The surface this binder covers is a shallow patch where helices meet the loops that join them. Greasy side chains make up much of it, with polar groups among them and acidic residues at several points. A binder therefore has to offer close-fitting greasy contact, well-placed hydrogen bonds and some positive charge. The target is a J domain-containing protein from Desulfosarcina; J domains are best known as partners of Hsp70 chaperones. The binder is a nanobody, a single antibody domain that reaches its target mainly through three loops, CDR1, CDR2 and CDR3.

Nothing here was measured: the structures and the binding effects alike are computer predictions.

Target sequence: MKTFDGENYYQILQVSPNAGADEIRHAFREAVAIYEENSVATYSLFSTEQREALLQAIESAFDTLSNEKKRVDYNQMLIDTGQVDAAIFSRQVQRKMAAGSAPPGTSRETSLSQWVHKKASEPEIRQRIEAILSRERLSGIDLKQLREAYGIERHEIYAITKISSATLKRIEADQYEDLPAEIYVKQFLKTYAELLHIDPRHVVDSYLKRMTRAPSDR

Starting nanobody: QVQLQESGGGLVQAGGSLRLSCAASGNDFRIIVMGWYRQAPGKEREFVASILYFGITSYADSVKGRFTISRDNAKNTVYLQMNSLKPEDTAVYYCAVLVRFLSYGRKVDLYWGQGTQVTVSS

The two are predicted to dock like this:
């Protein structure tokens, strides 16, 4: 692991510690384009050795930050060594750290269930979940907000349920015409609710009432 | 936009020391490399020293062992400690800062200070 005089990999790539994968890839490509020897803007202050060292540092940062497991381990090291406060990380990043630190042999479903249980007991998150669930009819955006309140990504739901991220996206966008047959939608909603520790009957009944209000009846 | 505030120049006898500083200010930027150039009367501007934001330095051969560049990233400030000064070091010293803007476009720009006079008497 390289030490860069107190600068961490997020500072080297000049991205937020909470940057998403696409943002990290974009920052890397832009940095390489700027600092390669054909960039006129950078020639006046760089030695050859400095340019090589900068590009190498950027590549090392990207190698770690673009790999989810390496990034989780790196974030934990930053916390353990006191270089950052754990509170700087978003719910989504904290979720990834918790998933990556699960004991060997822990299933994805068990890891997710433990996370949801833990976060649902926190007053701020419980209040947010209850506010969403108090709505008379749950829309796709409400379901999206529930998932996001826990910091859970669609691909994590796919990994457990095999409900494609595309199908989940359509459900969350209320794209009823692009959904599979109602019987499969019911099963998806039931499984989705169970993973988030929400009453499946409420979710299924509420969403299907919205879905059966076909656009042609409007 | 970035503004540079230079300080530390002046008149000194040969063998003496001076410390130059340059602070960069502005919004939504990150420093990539900071450094110093100098220009003696009738001569072209020449590289003196530079430092990457994570500490790797470079020096012109004429100043190696006598000059030390350092930086304070929290203050966006670069320092040039000039020891064992010679009359040949007499020049206007210019801070140069390469920055990357974090907002819109992520452009890289090079900024120059106004210059500070260093005069080394024999």
């Amino acid at each position: 692991m390289k030490t860069f005089d107190g600068e961490n990999y997020y500072q080297i790539l000049q991205v937020s510690p909470n940057a998403g994968a696409d943002e990290i890839r974009h920052a890397f490509r832009e940095a390489v384009a700027i600092y390669e020897e054909n960039s006129v803007a950078t020639y006046s202050l760089f030695s050859t050795e400095q340019r090589e060292a900068l590009l190498q540092a950027i590549e090392s940062a990207f190698d770690t930050l673009s790999n989810e497991k390496k990034r989780v381990d790196y974030n934990q090291m930053l916390i353990d060594t006191g270089q950052v406060d754990a509170a700087i990380f978003s719910r989504q990043v904290q979720r990834k750290m918790a998933a990556g630190s699960a004991p060997p042999g822990t299933s994805r479903e068990t890891s997710l269930s433990q996370w949801v249980h833990k976060k649902a007991s926190e007053p701020e998150i419980r209040q947010r979940i209850e506010a969403i669930l108090s709505r008379e009819r749950l829309s796709g955006i409400d379901l999206k907000q529930l998932r996001e309140a826990y910091g859970i990504e669609r691909h994590e739901i796919y990994a457990i349920t095999k409900i494609s991220s595309a199908t989940l996206k359509r459900i969350e966008a209320d794209q009823y015409e692009d959904l599979p047959a109602e019987i499969y939608v019911k099963q998806f909603l039931k499984t989705y609710a169970e993973l988030l520790h929400i009453d499946p009957r409420h979710v299924v009944d509420s969403y299907l009432k919205r879905m059966t209000r076909a656009p042609s009846d409007r | 936009q970035v503004q540079l505030q230079e300080s530390g120049g002046g008149l000194v006898q040969a063998g003496g020391s001076l410390r130059l500083s340059c602070a960069a200010s502005g919004n939504d930027f990150r420093i990539i490399v900071m450094g110093w150039y100098r220009q003696a009367p009738g001569k072209e501007r020449e590289f003196v020293a530079s430092i990457l934001y994570f500490g790797i330095t470079s020096y012109a051969d004429s100043v190696k062992g006598r000059f030390t560049i350092s930086r304070d990233n929290a203050k966006n400030t670069v320092y040039l400690q000039m020891n064992s000064l010679k009359p040949e070091d007499t020049a206007v010293y210019y801070c140069a800062v390469l920055v990357r803007f974090l907002s819109y476009g992520r452009k890289v720009d090079l900024y120059w200070g106004q210059g500070t006079q260093v005069t080394v008497s024999s």

Both chains are numbered sequentially from their first residue. In the starting model, CDR2 does much of the work. The binder's L52 lies against the target's F46, Q50 and L54, its Y53 reaches I12 and L54, and its F54 sits among F4, E7, L54 and A57. From CDR1, V33 meets the target's L45 and F46. In CDR3, R100 and R106 both pair with the target's acidic E30, while V108 touches I34. On the framework, R71 forms a salt bridge with the target's D5. This design is the first current lead.

The first candidate combines I32->M in CDR1 with Y53->A in CDR2. It ranks far lower than the current lead, which stays in place. I32 had rested against the target's Y35 and F46, and the Y53 side chain had hydrogen-bonded to the backbone of I12 while covering I12 and L54. The new model settles on no reliable placement, so the new contacts are unknown. A likely factor is that alanine is too small to replace the tyrosine ring, though the pair cannot be separated.

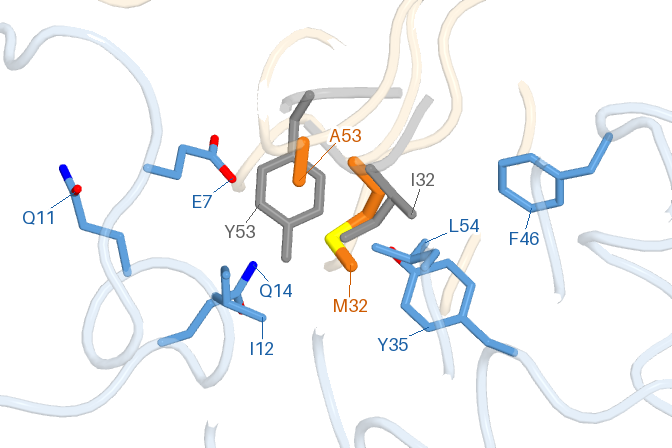
Close-up of I32->M and Y53->A, with the old side chains gray, the new ones orange and target residues including I12, Y35, F46 and L54 blue. Here and below, any dashes link polar atoms that lie close in one sampled model; the discussion ignores those that don't recur across predictions.

Next come V33->Y in CDR1 and L52->Y in CDR2. Together they are predicted to impair binding severely, and the lead is unchanged. V33 had touched the target's L45 and F46; L52 had touched F46, Q50 and L54. Again the modelled complex is too uncertain to read. Two bulky rings may simply be too large for spaces that held smaller greasy side chains.

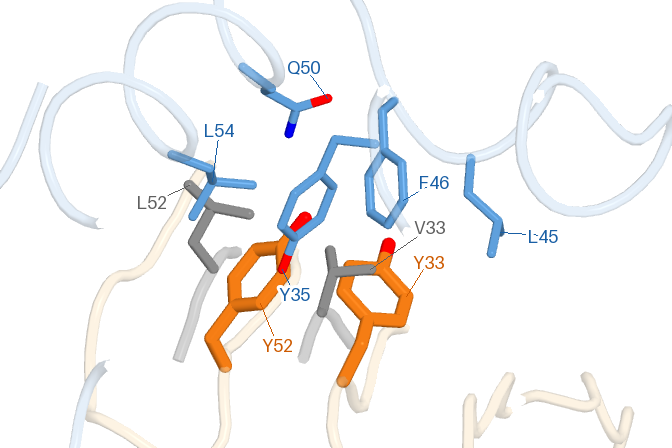
Close-up of V33->Y and L52->Y near the target's L45, F46, Q50 and L54.

The following candidate carries L52->F and Y53->Q, neighbors in CDR2. It ranks far lower and is set aside. L52 had its contacts with the target's F46, Q50 and L54, and Y53 its hold on I12 and L54. No trustworthy arrangement replaces them. Glutamine lacks an aromatic ring, which may cost greasy contact at 53, but the share owed to L52->F is unknown.

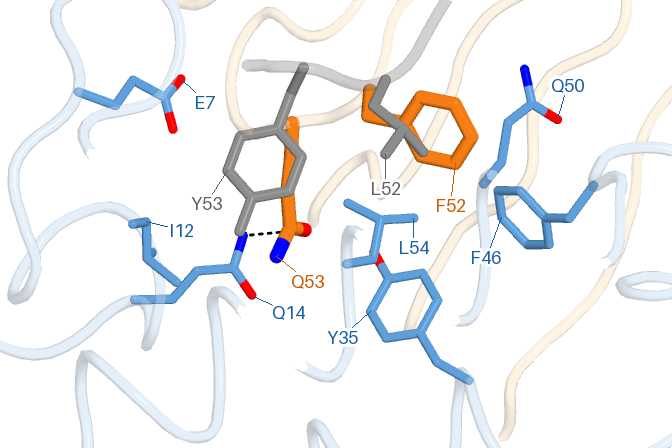
Close-up of L52->F and Y53->Q beside the target's I12, F46, Q50 and L54.

S50->H in CDR2 is now joined by R106->S in CDR3. The result is a far lower rank, so the lead stands. The S50 side chain had hydrogen-bonded to the backbone of the target's L45 and to Q50, while R106 had formed a salt bridge with E30. The new pose is not dependable enough to show what survives. Histidine's greater size could be a problem where small serine fitted, and the lost arginine may also matter.

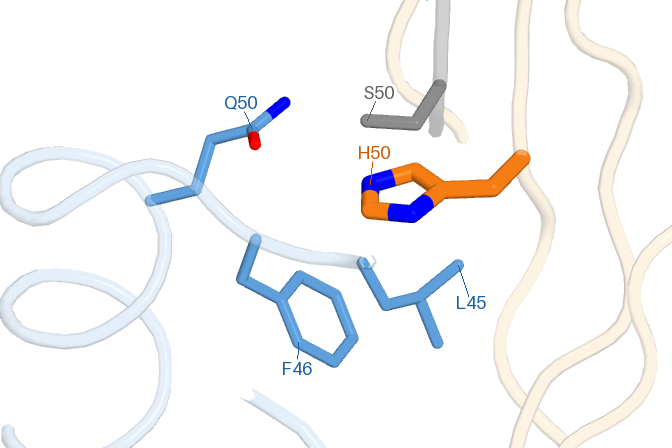
Close-up of S50->H facing the target's L45, F46 and Q50.

Two conservative substitutions follow, I56->V in CDR2 and L98->I in CDR3. This candidate ranks higher and becomes the current lead. At 56, the binder's backbone keeps its hydrogen bond to the target's Q50, and the valine side chain now also touches Q50 and A53. At 98, isoleucine keeps contact with T42 but trades F46 for L45. The framework Y37 side chain shifts its hydrogen bond from the backbone of S44 to that of L45. Since both positions stay greasy, the gain probably reflects better fit rather than new chemistry; which substitution matters more is not resolved.

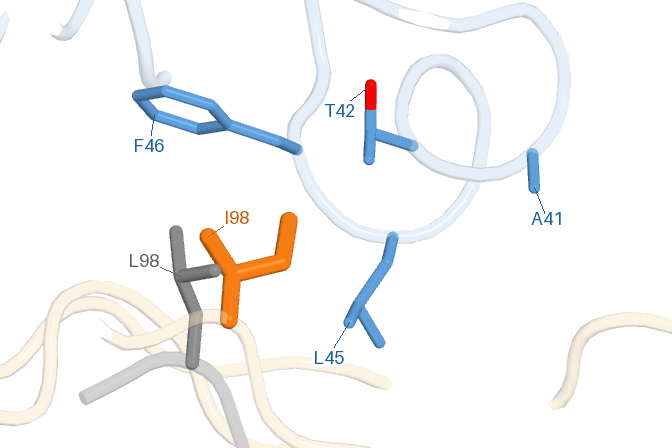
Close-up of L98->I near the target's A41, T42, L45 and F46.

On that new lead, V33->A is paired with Y53->F. The candidate ranks lower and is not carried forward. A33 still meets the target's L45 and F46. F53 touches Q11 and I12, but the tyrosine's hydrogen bond to the backbone of I12 is gone, as are its contacts with Q14 and L54. Elsewhere, R106 gains a salt bridge with E30 while the framework F47 loses L45. One plausible reason is that the smaller alanine fills less space, but either substitution could be responsible.

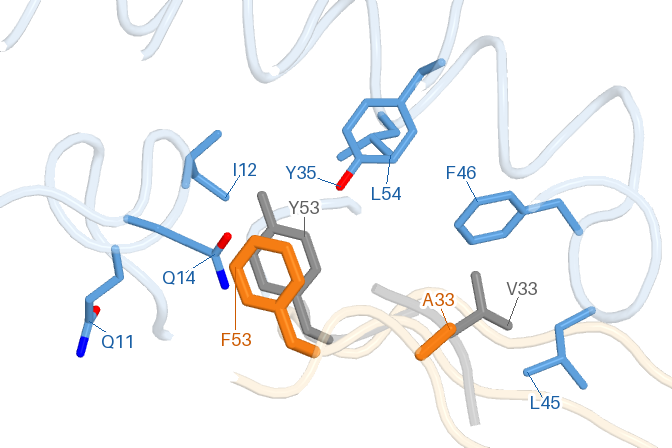
Close-up of V33->A and Y53->F around the target's I12, Q14, L45, F46 and L54.

S50->E and I51->V, side by side in CDR2, come next. They are predicted to impair binding by a wide margin, leaving the lead as it was. S50 had rested against the target's L45, with side-chain hydrogen bonds to that residue's backbone and to Q50; I51 had only grazed Q50. The model offers no firm new geometry. Glutamate is larger than serine and charged, either of which may be unwelcome here.

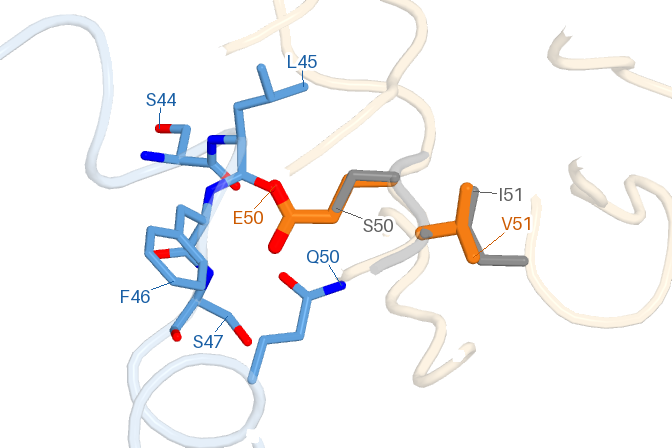
Close-up of S50->E and I51->V, laid onto the earlier design's pose, near the target's S44, L45 and Q50.

S50->E then returns with a different partner, V33->Q. This candidate also ranks far lower, and the lead holds. The contacts at stake are those of S50 with the target's L45 and Q50, and of V33 with L45 and F46; their replacements cannot be read with confidence. Both substitutions put a more polar, larger side chain beside greasy residues, a likely source of trouble.

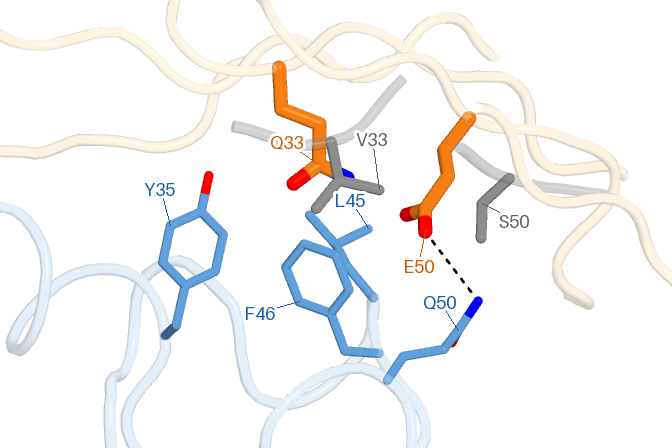
Close-up of V33->Q and S50->E facing the target's L45, F46 and Q50.

Attention moves to CDR3 with R100->F and R106->H. The candidate ranks about level with the current lead, so it is not adopted. R100 gives up a hydrogen bond to the target's Q14, but F100 keeps contact with I34 and adds E30. R106 was only grazing E30 in this lead, and H106 does the same. The binder's R30 gains a salt bridge with the target's E30, which may help offset the lost arginines.

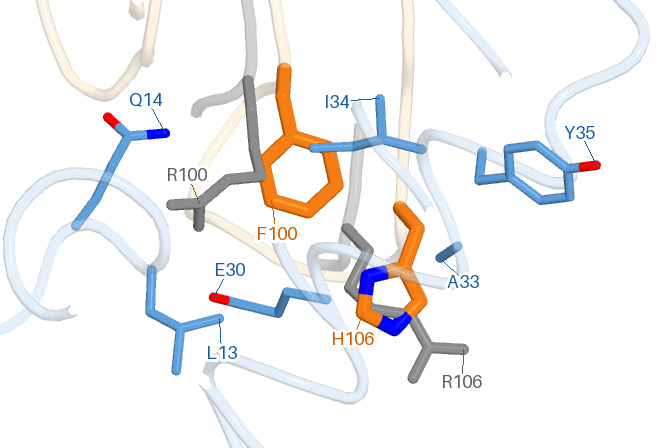
Close-up of R100->F and R106->H by the target's Q14, E30 and I34.

L52->Y is tried again, now with L110->I in CDR3. Its rank falls far below the lead, which remains. L52 had been against the target's F46 and Q50, and L110 against A41. Once more the predicted complex is too unsure to interpret. Tyrosine's bulk and polar hydroxyl may suit this greasy spot poorly, though L110->I could contribute.

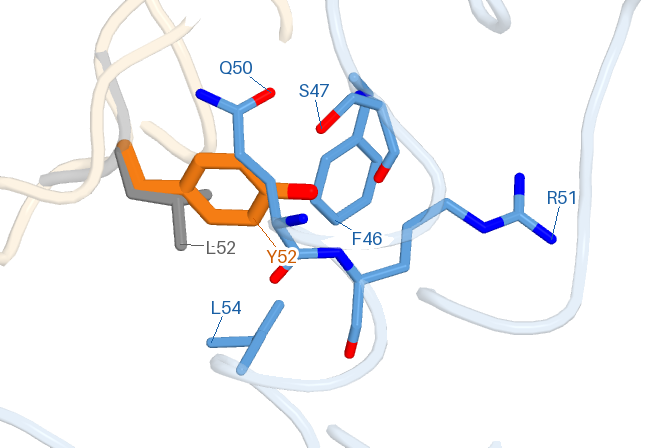
Close-up of L52->Y, laid onto the earlier design's pose, near the target's F46, Q50 and L54.

The next pair is V33->W in CDR1 and G55->N in CDR2. It ranks lower, so the lead is kept. W33 retains the target's L45 and F46 and adds a hydrogen bond to Q50, while N55 merely grazes D5, as G55 did. I98 gains F46 and L110 gains L45, yet Y37 loses its contacts with S44 and L45, including a hydrogen bond. The large tryptophan may be crowding its surroundings, at a cost its new bond does not repay.

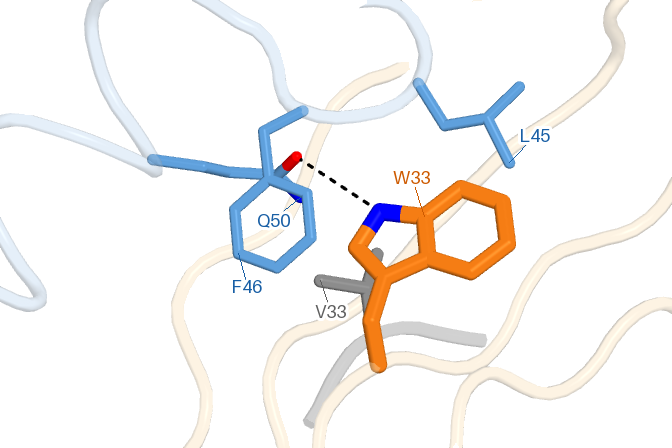
Close-up of V33->W beside the target's L45, F46 and Q50.

G35->Q at the end of CDR1 and A96->E at the start of CDR3 form the following candidate. It is predicted to impair binding greatly and is dropped. G35 had just brushed the target's L45, and A96 had rested on the same residue. What takes their place is unclear in the model. Swapping two tiny residues for larger, polar ones probably disturbs a close greasy contact.

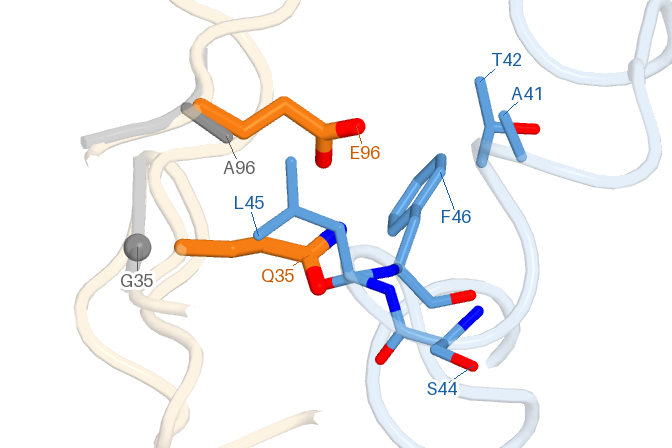
Close-up of G35->Q and A96->E, laid onto the earlier design's pose, near the target's S44, L45 and F46.

Y53->F reappears, this time with V108->L in CDR3. The candidate ranks higher and takes over as the current lead. F53 keeps the target's I12 and L54 but loses the hydrogen bond to the backbone of I12 and the contact with Q14. L108 keeps I34 and reaches Y35 and F46 as well. I98 also gains F46, and R106 a salt bridge with E30. The larger leucine's extra greasy contact is a reasonable explanation, though the pair was not split.

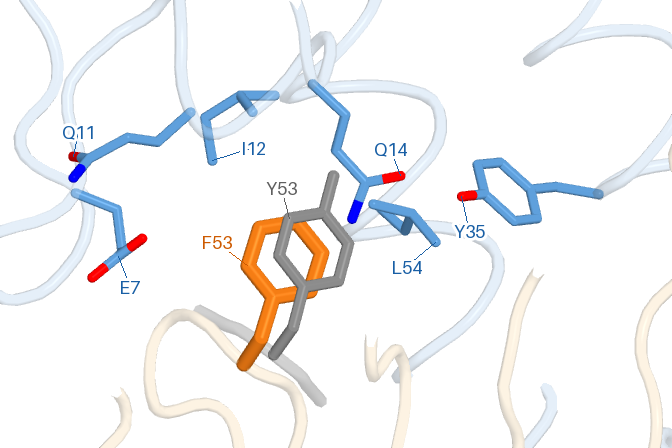
Close-up of Y53->F near the target's I12, Q14 and L54.

From this lead, V56->N is combined with R100->T. The candidate ranks lower and is not kept. The backbone hydrogen bond from 56 to the target's Q50 survives. At 100, threonine hydrogen-bonds to Q14 but loses the arginine's salt bridge with E30 and its contact with I34; L108 also loses F46. Threonine gives up both charge and bulk, whereas the earlier phenylalanine kept the bulk, which may explain their different results.

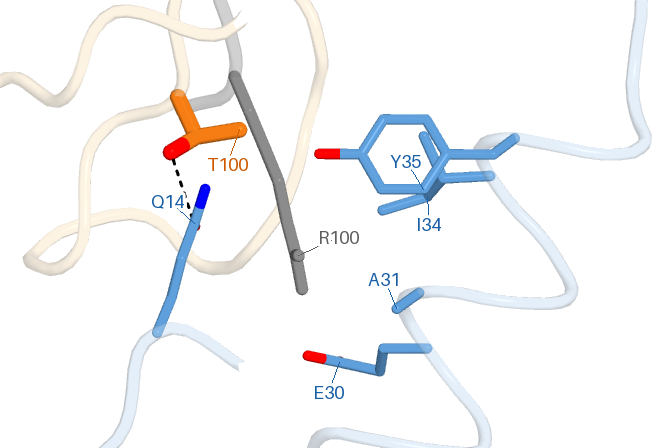
Close-up of R100->T facing the target's Q14, E30 and I34.

The last candidate alters the end of CDR2 with T57->N and S58->F. It ranks far lower, so the lead survives. N57 has no lasting contact with the target, while F58 lies against E49 and Q50. L52 gains L54 and R71 gains a salt bridge with E7, but F47 loses S44 and L45, and S50 loses its packing against L45. The bulky phenylalanine may push neighboring contacts out of place.

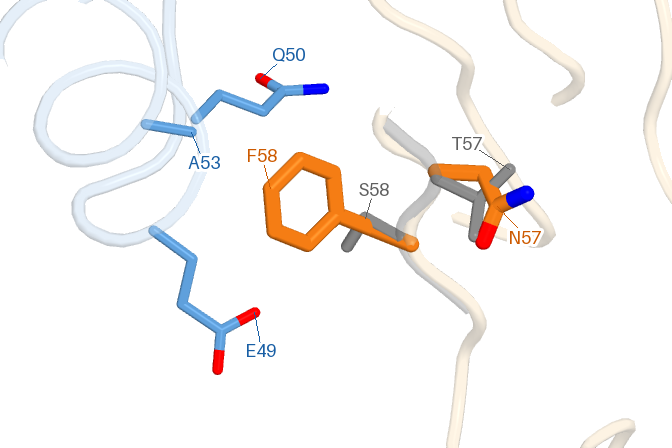
Close-up of T57->N and S58->F near the target's E49, Q50 and A53, with the old binder laid onto the new pose.

The best design overall is thus the lead carrying I56->V, L98->I, Y53->F and V108->L. It ranks far higher than the starting nanobody, and its modelled interface is held with moderate confidence.

Final nanobody: QVQLQESGGGLVQAGGSLRLSCAASGNDFRIIVMGWYRQAPGKEREFVASILFFGVTSYADSVKGRFTISRDNAKNTVYLQMNSLKPEDTAVYYCAVIVRFLSYGRKLDLYWGQGTQVTVSS

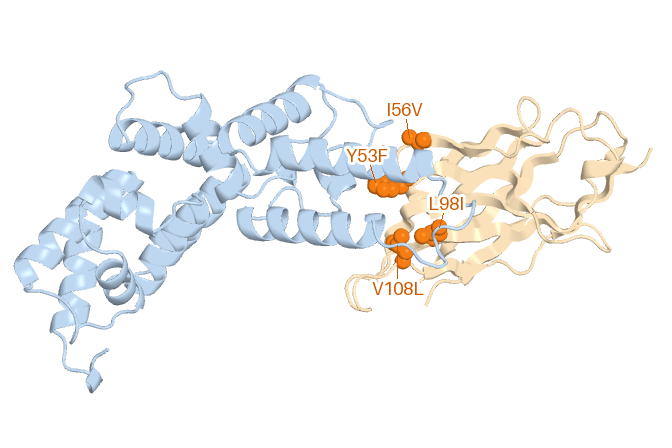
The whole final complex, with the target pale blue, the binder pale orange and the side chains that differ from the start shown as orange spheres.

For this target, the predictions favor a binder with a compact greasy center. Facing the target's L45, F46 and Q50, they favor valine at 33 and leucine at 52: every replacement tried there sat in a lower-ranked pair, including tyrosine at 52 twice. Position 50 seems to want small, hydrogen-bonding serine, since histidine and glutamate both came with large losses. Position 53 appears to suit an aromatic ring over the target's I12 and L54; phenylalanine features in the final design, so the tyrosine hydroxyl looks dispensable there. Valine at 56, isoleucine at 98 and leucine at 108 are favored as parts of successful pairs, not as proven single gains.

Near the target's E30, positive charge looks useful but not strictly required at every position: R100 and R106 both reach it in the final model, yet replacing them together with phenylalanine and histidine changed little. R71 and N73, facing the target's D5 and E7, were never varied, so their value rests on modelled contacts alone. What the predictions advise against is added bulk or charge in tight places, notably 35, 50, 58 and 96, though each of those substitutions was tested only alongside another.